Side-chain changes in a minibinder against Immunity protein 50

The binder covers a surface made mostly of strands on Immunity protein 50 from Pedobacter, where aromatic and aliphatic side chains lie among glutamates and neighboring loops. All structures and binding effects here are model predictions, not experimental findings.

Target sequence: MTVFTFKDWVLSVDHESTKFTYTAVENGSAEDCNCNDCLNYIQNRNNIFPEQVKNLFNQLGIDYHKESEVWRMYKENDGTHRYSLIFHFKGSFEGTDCLALLNESQTIKLNPITDFFKIGFTNGNDLTYFKDKNDLVQIEIEINIPWVIENTLESEW

Starting binder, 75 residues: ELYVGDYEIIAEQDGDELEIFIEDEDGDEVEIFDEEIDSSNAIVQAALDKENNQIKIFLRAQGTRDKIKIEYDLN

This is the structural model for those sequences.
């Protein structure tokens, strides 16, 4: 277990287990999708992660090309599209949990990294690549990215 | 609490049954969703679309790939 801080969180990670899991994954979930939204994500993916997040993912053993889930939420007024992402690492965290209660359901409250990138942590295993689903931290990301594939394929929503 | 402008988004879930309400500043509620989803644990997000004068609601059935989008016209 390696322990370090990121923003107001204290993260404890089994780097070897996390890196081994991501190394065994061939593609991120975007490559398994045949939709235009995922094609747009793939075309952006190499250029949209802030350096401090790439450094975080290296410390955790996560390959940022291998999201467990990605989906496009909606088109912002400035023409960018809001996407949501999920990753996991083997370990634990101390700090604010990004899943907040909403009556009997939940909502997500994320911490901005840049004007276009938000991140948070929760205990969860949604759609995880890890075979052992115990002791997982779920990383929630929202990111605003441009539409860069054919304009006729762009959702107006 | 989840607010979008002057509106509150209220989620009530009993098992797999999920209900979503929008409450205005006067306390008047409108039910916009009442269905079963593939999870007893919904994640609910909302945004105000000023261009179309709509509230957009995003439902994620936790543990699944199921995503539900709801539009509510404010007109």
């Amino acid at each position: 277990m390696t322990v370090f801080t990121f923003k107001d969180w204290v993260l404890s990670v089994d780097h070897e287990s996390t890196k081994f899991t991501y190394t065994a994954v061939e593609n991120g979930s975007a490559e398994d999708c045949n939709c235009n939204d995922c094609l747009n994500y793939i075309q952006n993916r190499n250029n949209i992660f802030p350096e401090q997040v790439k450094n975080l993912f290296n410390q955790l053993g996560i390959d940022y090309h291998k999201e467990s889930e990605v989906w496009r939420m909606y088109k912002e007024n400035d023409g960018t599209h809001r996407y949501s992402l999920i990753f996991h690492f083997k370990g634990s965290f101390e700090g604010t949990d990004c899943l907040a209660l909403l009556n009997e359901s939940q909502t997500i409250k994320l911490n901005p990294i840049t004007d276009f990138f938000k991140i948070g942590f929760t205990n969860g295993n949604d759609l995880t690549y890890f075979k052992d689903k115990n002791d997982l931290v779920q990383i929630e990301i929202e990111i605003n990215i441009p539409w860069v594939i054919e304009n006729t394929l762009e959702s107006e929503w | 609490e989840l607010y979008v402008g002057d509106y509150e988004i209220i989620a009530e879930q009993d098992g797999d049954e999920l209900e979503i309400f929008i409450e205005d500043e006067d306390g008047d509620e409108v039910e916009i969703f009442d269905e079963e989803i593939d999870s007893s644990n919904a994640i609910v997000q909302a945004a105000l679309d000023k261009e179309n004068n709509q509230i957009k609601i995003f439902l994620r059935a936790q543990g699944t790939r199921d995503k539900i989008k709801i539009e509510y016209d404010l007109n």

At the start, binder A42 and V44 pair backbone to backbone with the target's Q106, while binder F58 rests against the target's M73, Y74 and W157. Each trial modifies the best design so far and is compared with it.

Predicted binding after K69P is unchanged, tentatively. The lysine, in the binder's seventh strand, hydrogen bonds to the backbone of target R72 and M73 and lies against M73 and W157. Proline keeps only the W157 contact. Removing a positive charge near R72 may offset the lost bonds. The starting design stays.

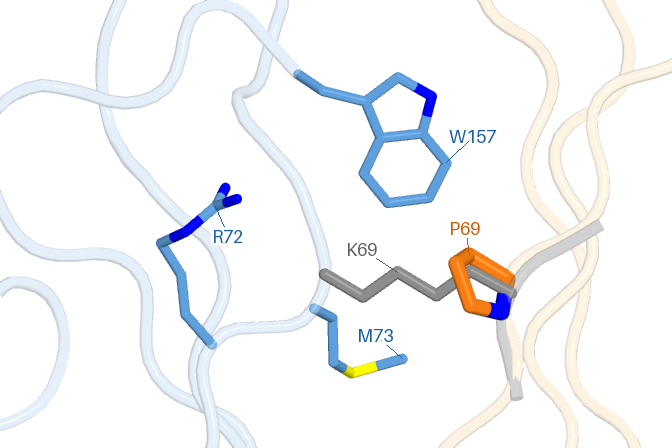
K69P, with the old side chain in gray, the new one in orange and target R72, M73 and W157 in blue. Dashes in these pictures mark polar contacts in a single prediction; a bond that most other predictions lack is treated as absent in the text.

Carrying K67R, the binder forms a stronger predicted interaction than the best design so far. In the same strand, both residues make a salt bridge with target E69 and lie against W71. Arginine's broad, flat charged group may suit a carboxylate beside an aromatic ring better, although the contacts show no difference. K67R is carried forward.

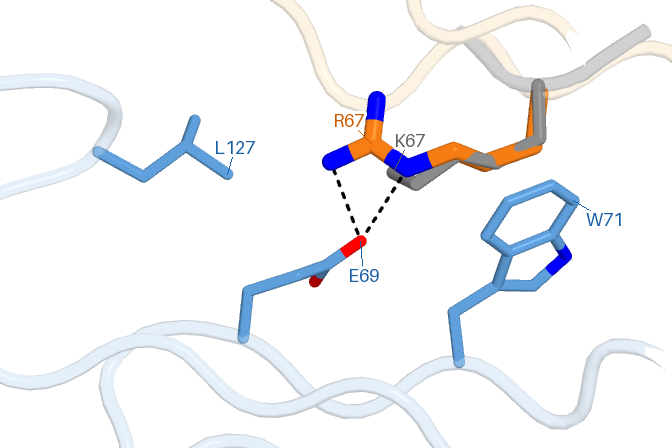
K67R with target E69, W71 and L127.

With L59F, predicted binding weakens. Either side chain only grazes target W71 from the binder's sixth strand. Elsewhere, binder A11 and Q13 lose hydrogen bonds to target N103 and S105, and binder R60 leaves W71. The larger ring may disturb the binder's own packing, and it is dropped.

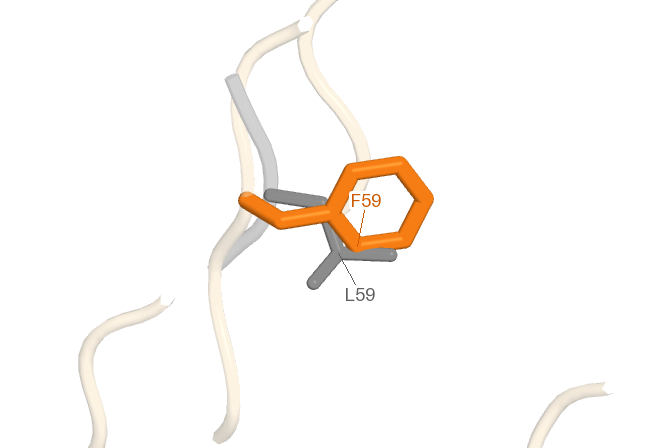
Close-up of L59F, with no target residue near enough to be drawn.

In the models, I9P appears to compromise binding. Proline sits closer against target L102 than isoleucine did, but binder L2 shifts from L102 to Y74, and binder A47 loses Y74. Proline lacks a backbone NH and may distort the binder's second strand. I9 stays.

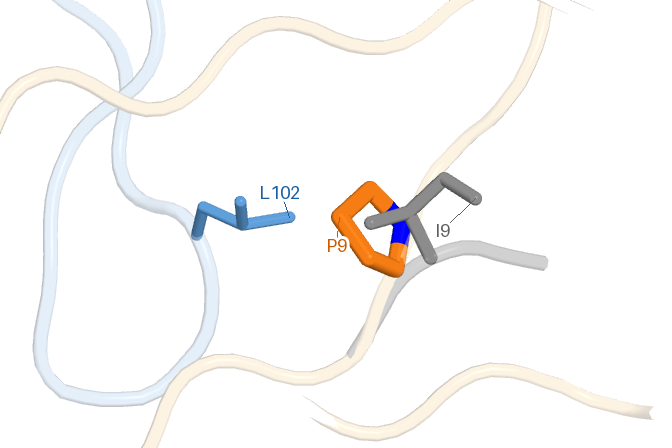
I9P with target L102.

The predicted binding call for E12Y with T64R is a loss. Tyrosine, in the second strand, settles against target N103 and E104, which glutamate hardly reached. In the loop at binder position 64, arginine stays as marginal to target D126 and L127 as threonine. Despite new backbone hydrogen bonds elsewhere, binder K69 slips off target W71 and M73. Neither change can be blamed alone, and neither is kept.

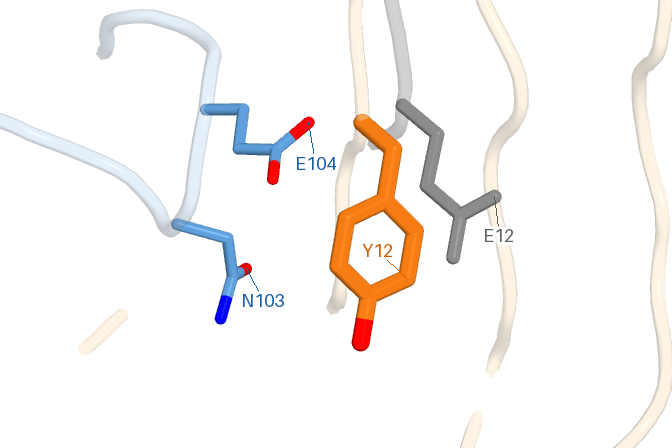
E12Y with target N103 and E104.

Looking at T64M, the predicted verdict is unfavorable. Methionine only brushes target L127. Some hydrogen bonds form elsewhere, but binder R60 loses target W71, and binder R65 loses its bond to the backbone of target S68. Threonine may help shape this loop, and it stays.

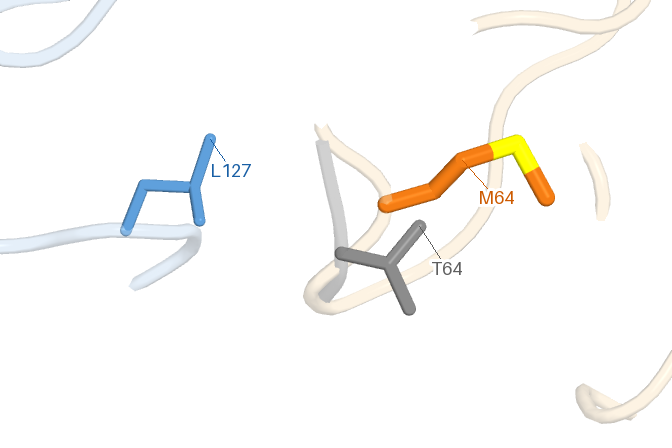
T64M with target L127.

Predicted binding after L2F with I68M is reduced, tentatively. In the binder's first strand, leucine lay against target L102, whereas phenylalanine meets T107. Binder A11 also loses L102 and its bond to N103. Binder position 68 hardly reaches target W71 either way. Poorer cover of the hydrophobic L102 could contribute, though the changes are not separated. Both are dropped.

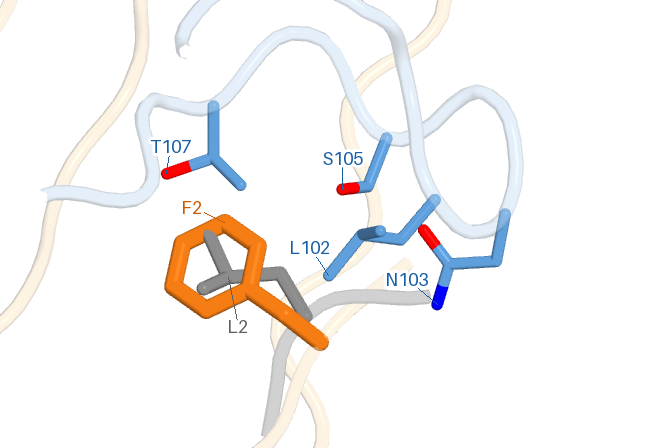
L2F with target L102, N103, S105 and T107.

Carrying L2Q and E71L, the binder forms a predicted interaction that roughly matches the best design so far. Glutamine trades the target L102 contact for a hydrogen bond to T107. Leucine, in the seventh strand, still touches target W157 but cannot hydrogen bond to it as glutamate did. Binder D49 gains a bond to target N77, so gains and losses may cancel. The Q13 bond to target S105 disappears, as in the preceding losses, so its absence alone seems a poor explanation for them. Neither change is kept.

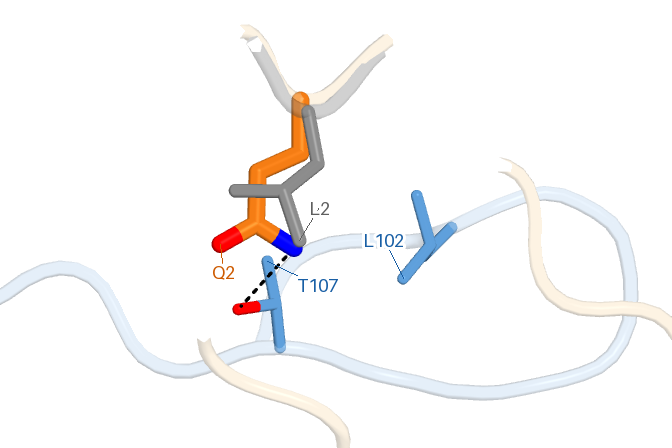
L2Q with target L102 and T107.

With A47V and F58Y, predicted binding weakens sharply. Valine, in the fifth strand, touches target Y74 as alanine did. Tyrosine, in the sixth, keeps phenylalanine's neighbors, target W71, M73, Y74 and W157. These contacts do not explain the drop, though burying a hydroxyl without a partner could be costly. Both are discarded.

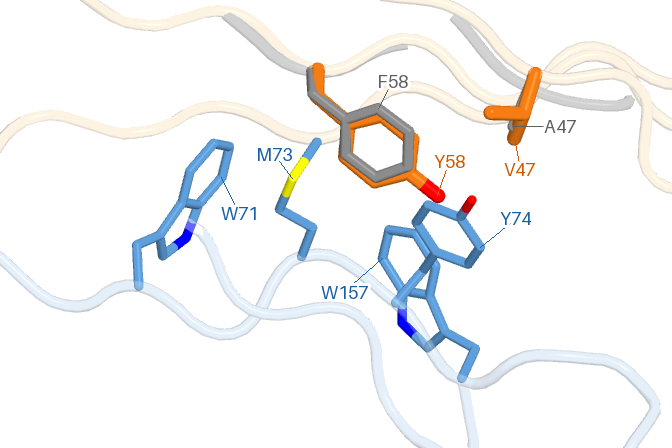
F58Y and A47V with target W71, M73, Y74 and W157.

In the models, L2F with R67I appears to compromise binding severely. Isoleucine still meets target W71 but cannot form the salt bridge with E69. Phenylalanine again sits at target T107, and binder A11 and V44 both lose L102. The drop exceeds that of the earlier L2F pair, which suggests the charge at position 67 matters, without isolating it. Neither is kept.

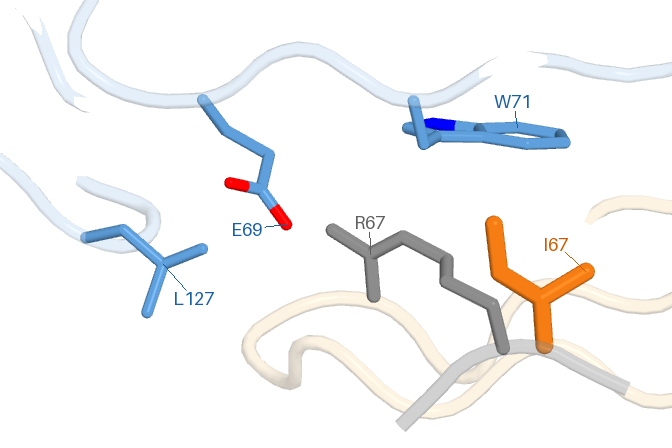
R67I with target E69, W71 and L127.

The predicted binding call for A42N with F58Y is a large loss. Asparagine preserves the backbone pairing with target Q106, and tyrosine again keeps the same neighbors, while binder R60 and R65 lose contacts with target W71 and S68. F58Y is common to two large losses, so its hydroxyl is a reasonable suspect, though it is not tested alone. Both changes are dropped.

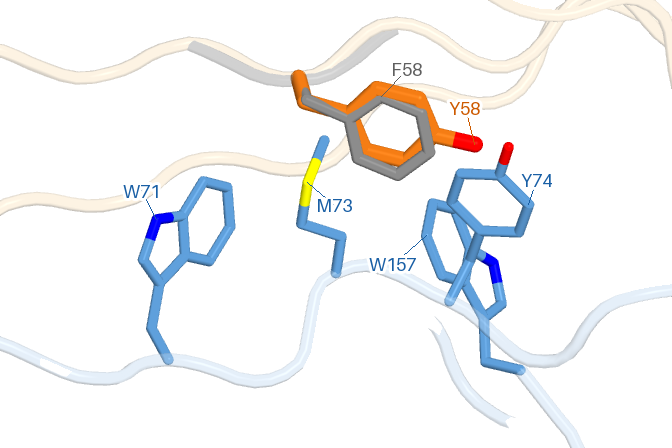
F58Y with target W71, M73, Y74 and W157.

Looking at F58I, the predicted verdict is neutral. Isoleucine reaches the same target residues, W71, M73, Y74 and W157, while binder K69 loses M73 and binder K50 gains a backbone bond to N77. This patch apparently accepts a nonpolar side chain without a ring. The change is not adopted.

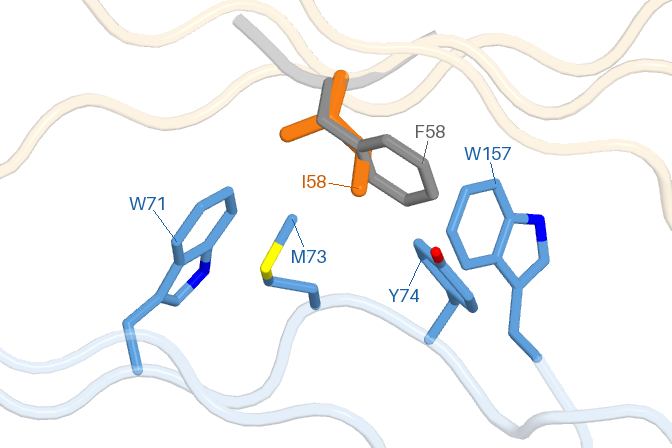
F58I with target W71, M73, Y74 and W157.

Predicted binding after A47H with F58L is improved, tentatively. Histidine keeps alanine's contact with target Y74 and adds a hydrogen bond to it, while leucine retains the hydrophobic contacts of phenylalanine. The smaller leucine may leave room for histidine, but the credit belongs to the pair. Both join K67R in the best design so far.

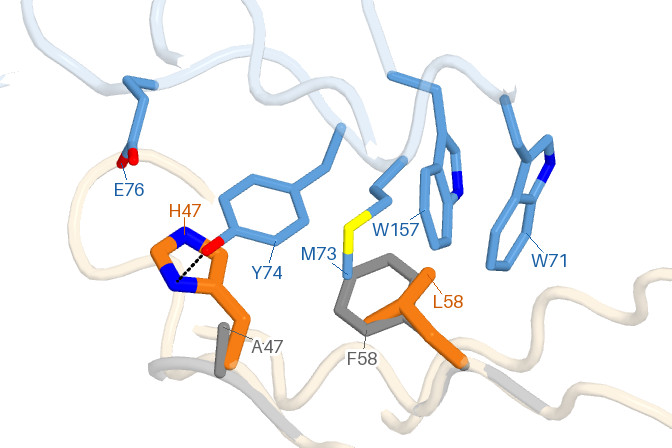
F58L and A47H with target W71, M73, Y74, E76 and W157.

Carrying N41T and R67K, the binder forms a far weaker predicted interaction than the best design so far. Loop residue N41 only skimmed target Q106, while R67 engaged E69 and W71. The variant has no reliable modelled placement, so its contacts cannot be read. Lysine made that salt bridge in the starting design, which hints that N41T or the combination is involved. Both are dropped.

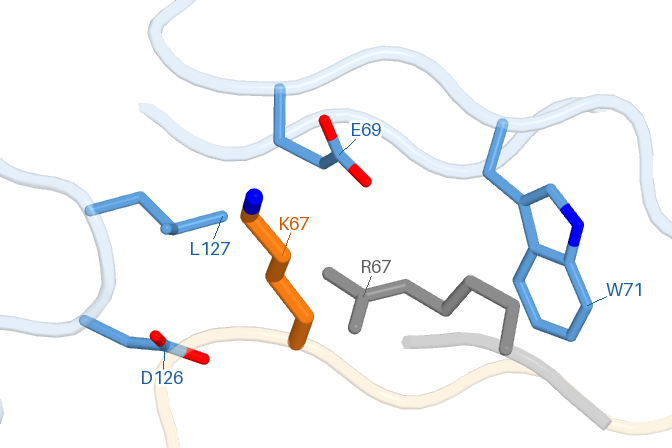
R67K laid onto the earlier design's pose, with target E69, W71, D126 and L127.

With I57R, predicted binding weakens sharply. The isoleucine, in the sixth strand, has little contact with target W157, and the variant cannot be placed with confidence. Strand side chains alternate sides, so position 57 probably faces away from L58 and into the binder, where a charge could disrupt the fold. I57 stays.

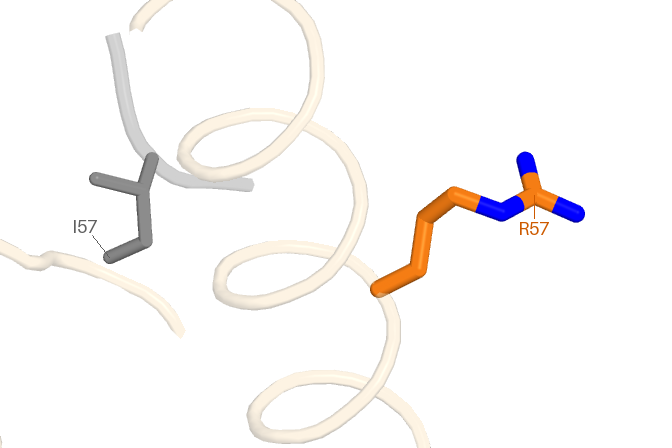
I57R laid onto the earlier design's pose, with no target residue near enough to be drawn.

In the models, A61V appears to be neutral. Neither residue, in the sixth strand, makes lasting contact with the target. Binder A11 and S39 gain hydrogen bonds around target E104 and S105, while binder Q13, Q62 and R65 lose theirs, perhaps an even exchange. A61 stays.

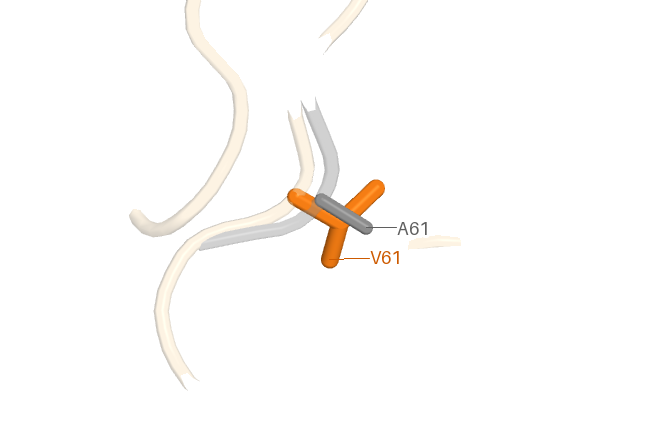
Close-up of A61V, with no target residue near enough to be drawn.

The predicted binding call for Q45T with Q62R is a large loss. Q45, in the fifth strand, lay against target I108 and hydrogen bonded to E142, while loop residue Q62 bonded to target Q106. The variant's position on the target is uncertain, so no new contacts can be assigned. Threonine may be too short to reach E142. The pair is discarded.

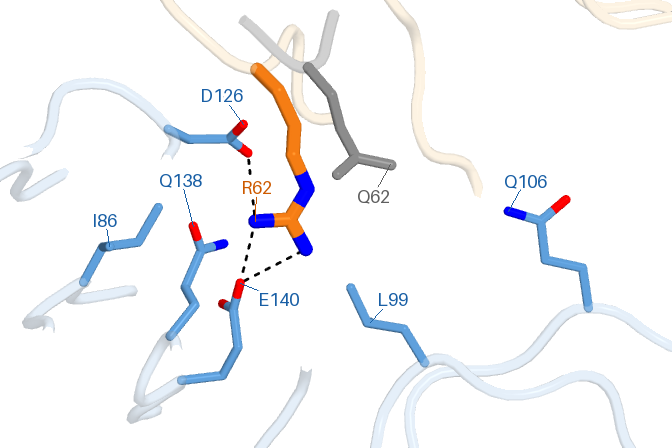
Q62R with target I86, L99, Q106, D126, Q138 and E140.

Looking at Q62R alone, the predicted verdict is neutral. Arginine keeps the bond to target Q106 and adds a salt bridge with D126, but binder G63 loses its backbone bond to D126 and binder R60 leaves target W71. Since Q62R is tolerated, the previous loss points to Q45T, alone or in combination. Q62 stays.

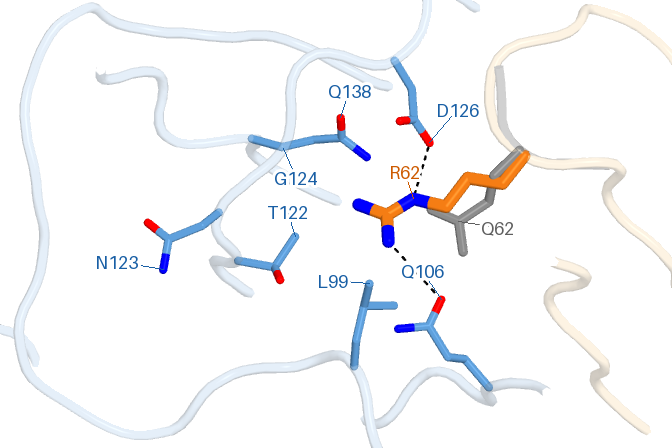
Q62R with target L99, Q106, D126 and Q138.

The best design overall comes from trial 13 and carries A47H, F58L and K67R. Its predicted binding is far better than that of the start, and its interface is modelled with confidence.

Final binder: ELYVGDYEIIAEQDGDELEIFIEDEDGDEVEIFDEEIDSSNAIVQAHLDKENNQIKILLRAQGTRDRIKIEYDLN

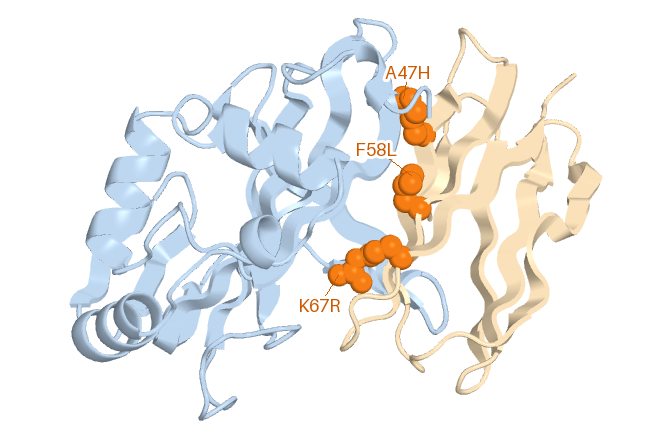
The final complex, with the target in pale blue, the binder in pale orange and the side chains that differ from the start as orange spheres.

For this target, the predictions favor a nonpolar side chain at binder position 58 against target W71, M73, Y74 and W157, best seen as leucine paired with histidine at 47 bonding to Y74. They favor arginine at 67, beside target E69 and W71, and keeping glutamine at 45, which reaches I108 and E142. The modelled interface also rests on binder A42 and V44 pairing with target Q106, on L2, A11 and V44 covering L102, and on R60 and R65 forming salt bridges with E140 and E69. Binder positions 61, 62 and 69 tolerate the changes tried.

The predictions argue against proline at binder position 9, arginine at 57, phenylalanine at 59 and methionine at 64, even though the original residues there hardly meet the target. On evidence from paired changes only, they also discourage tyrosine at 58, phenylalanine at 2, threonine at 45 and removing the positive charge at 67.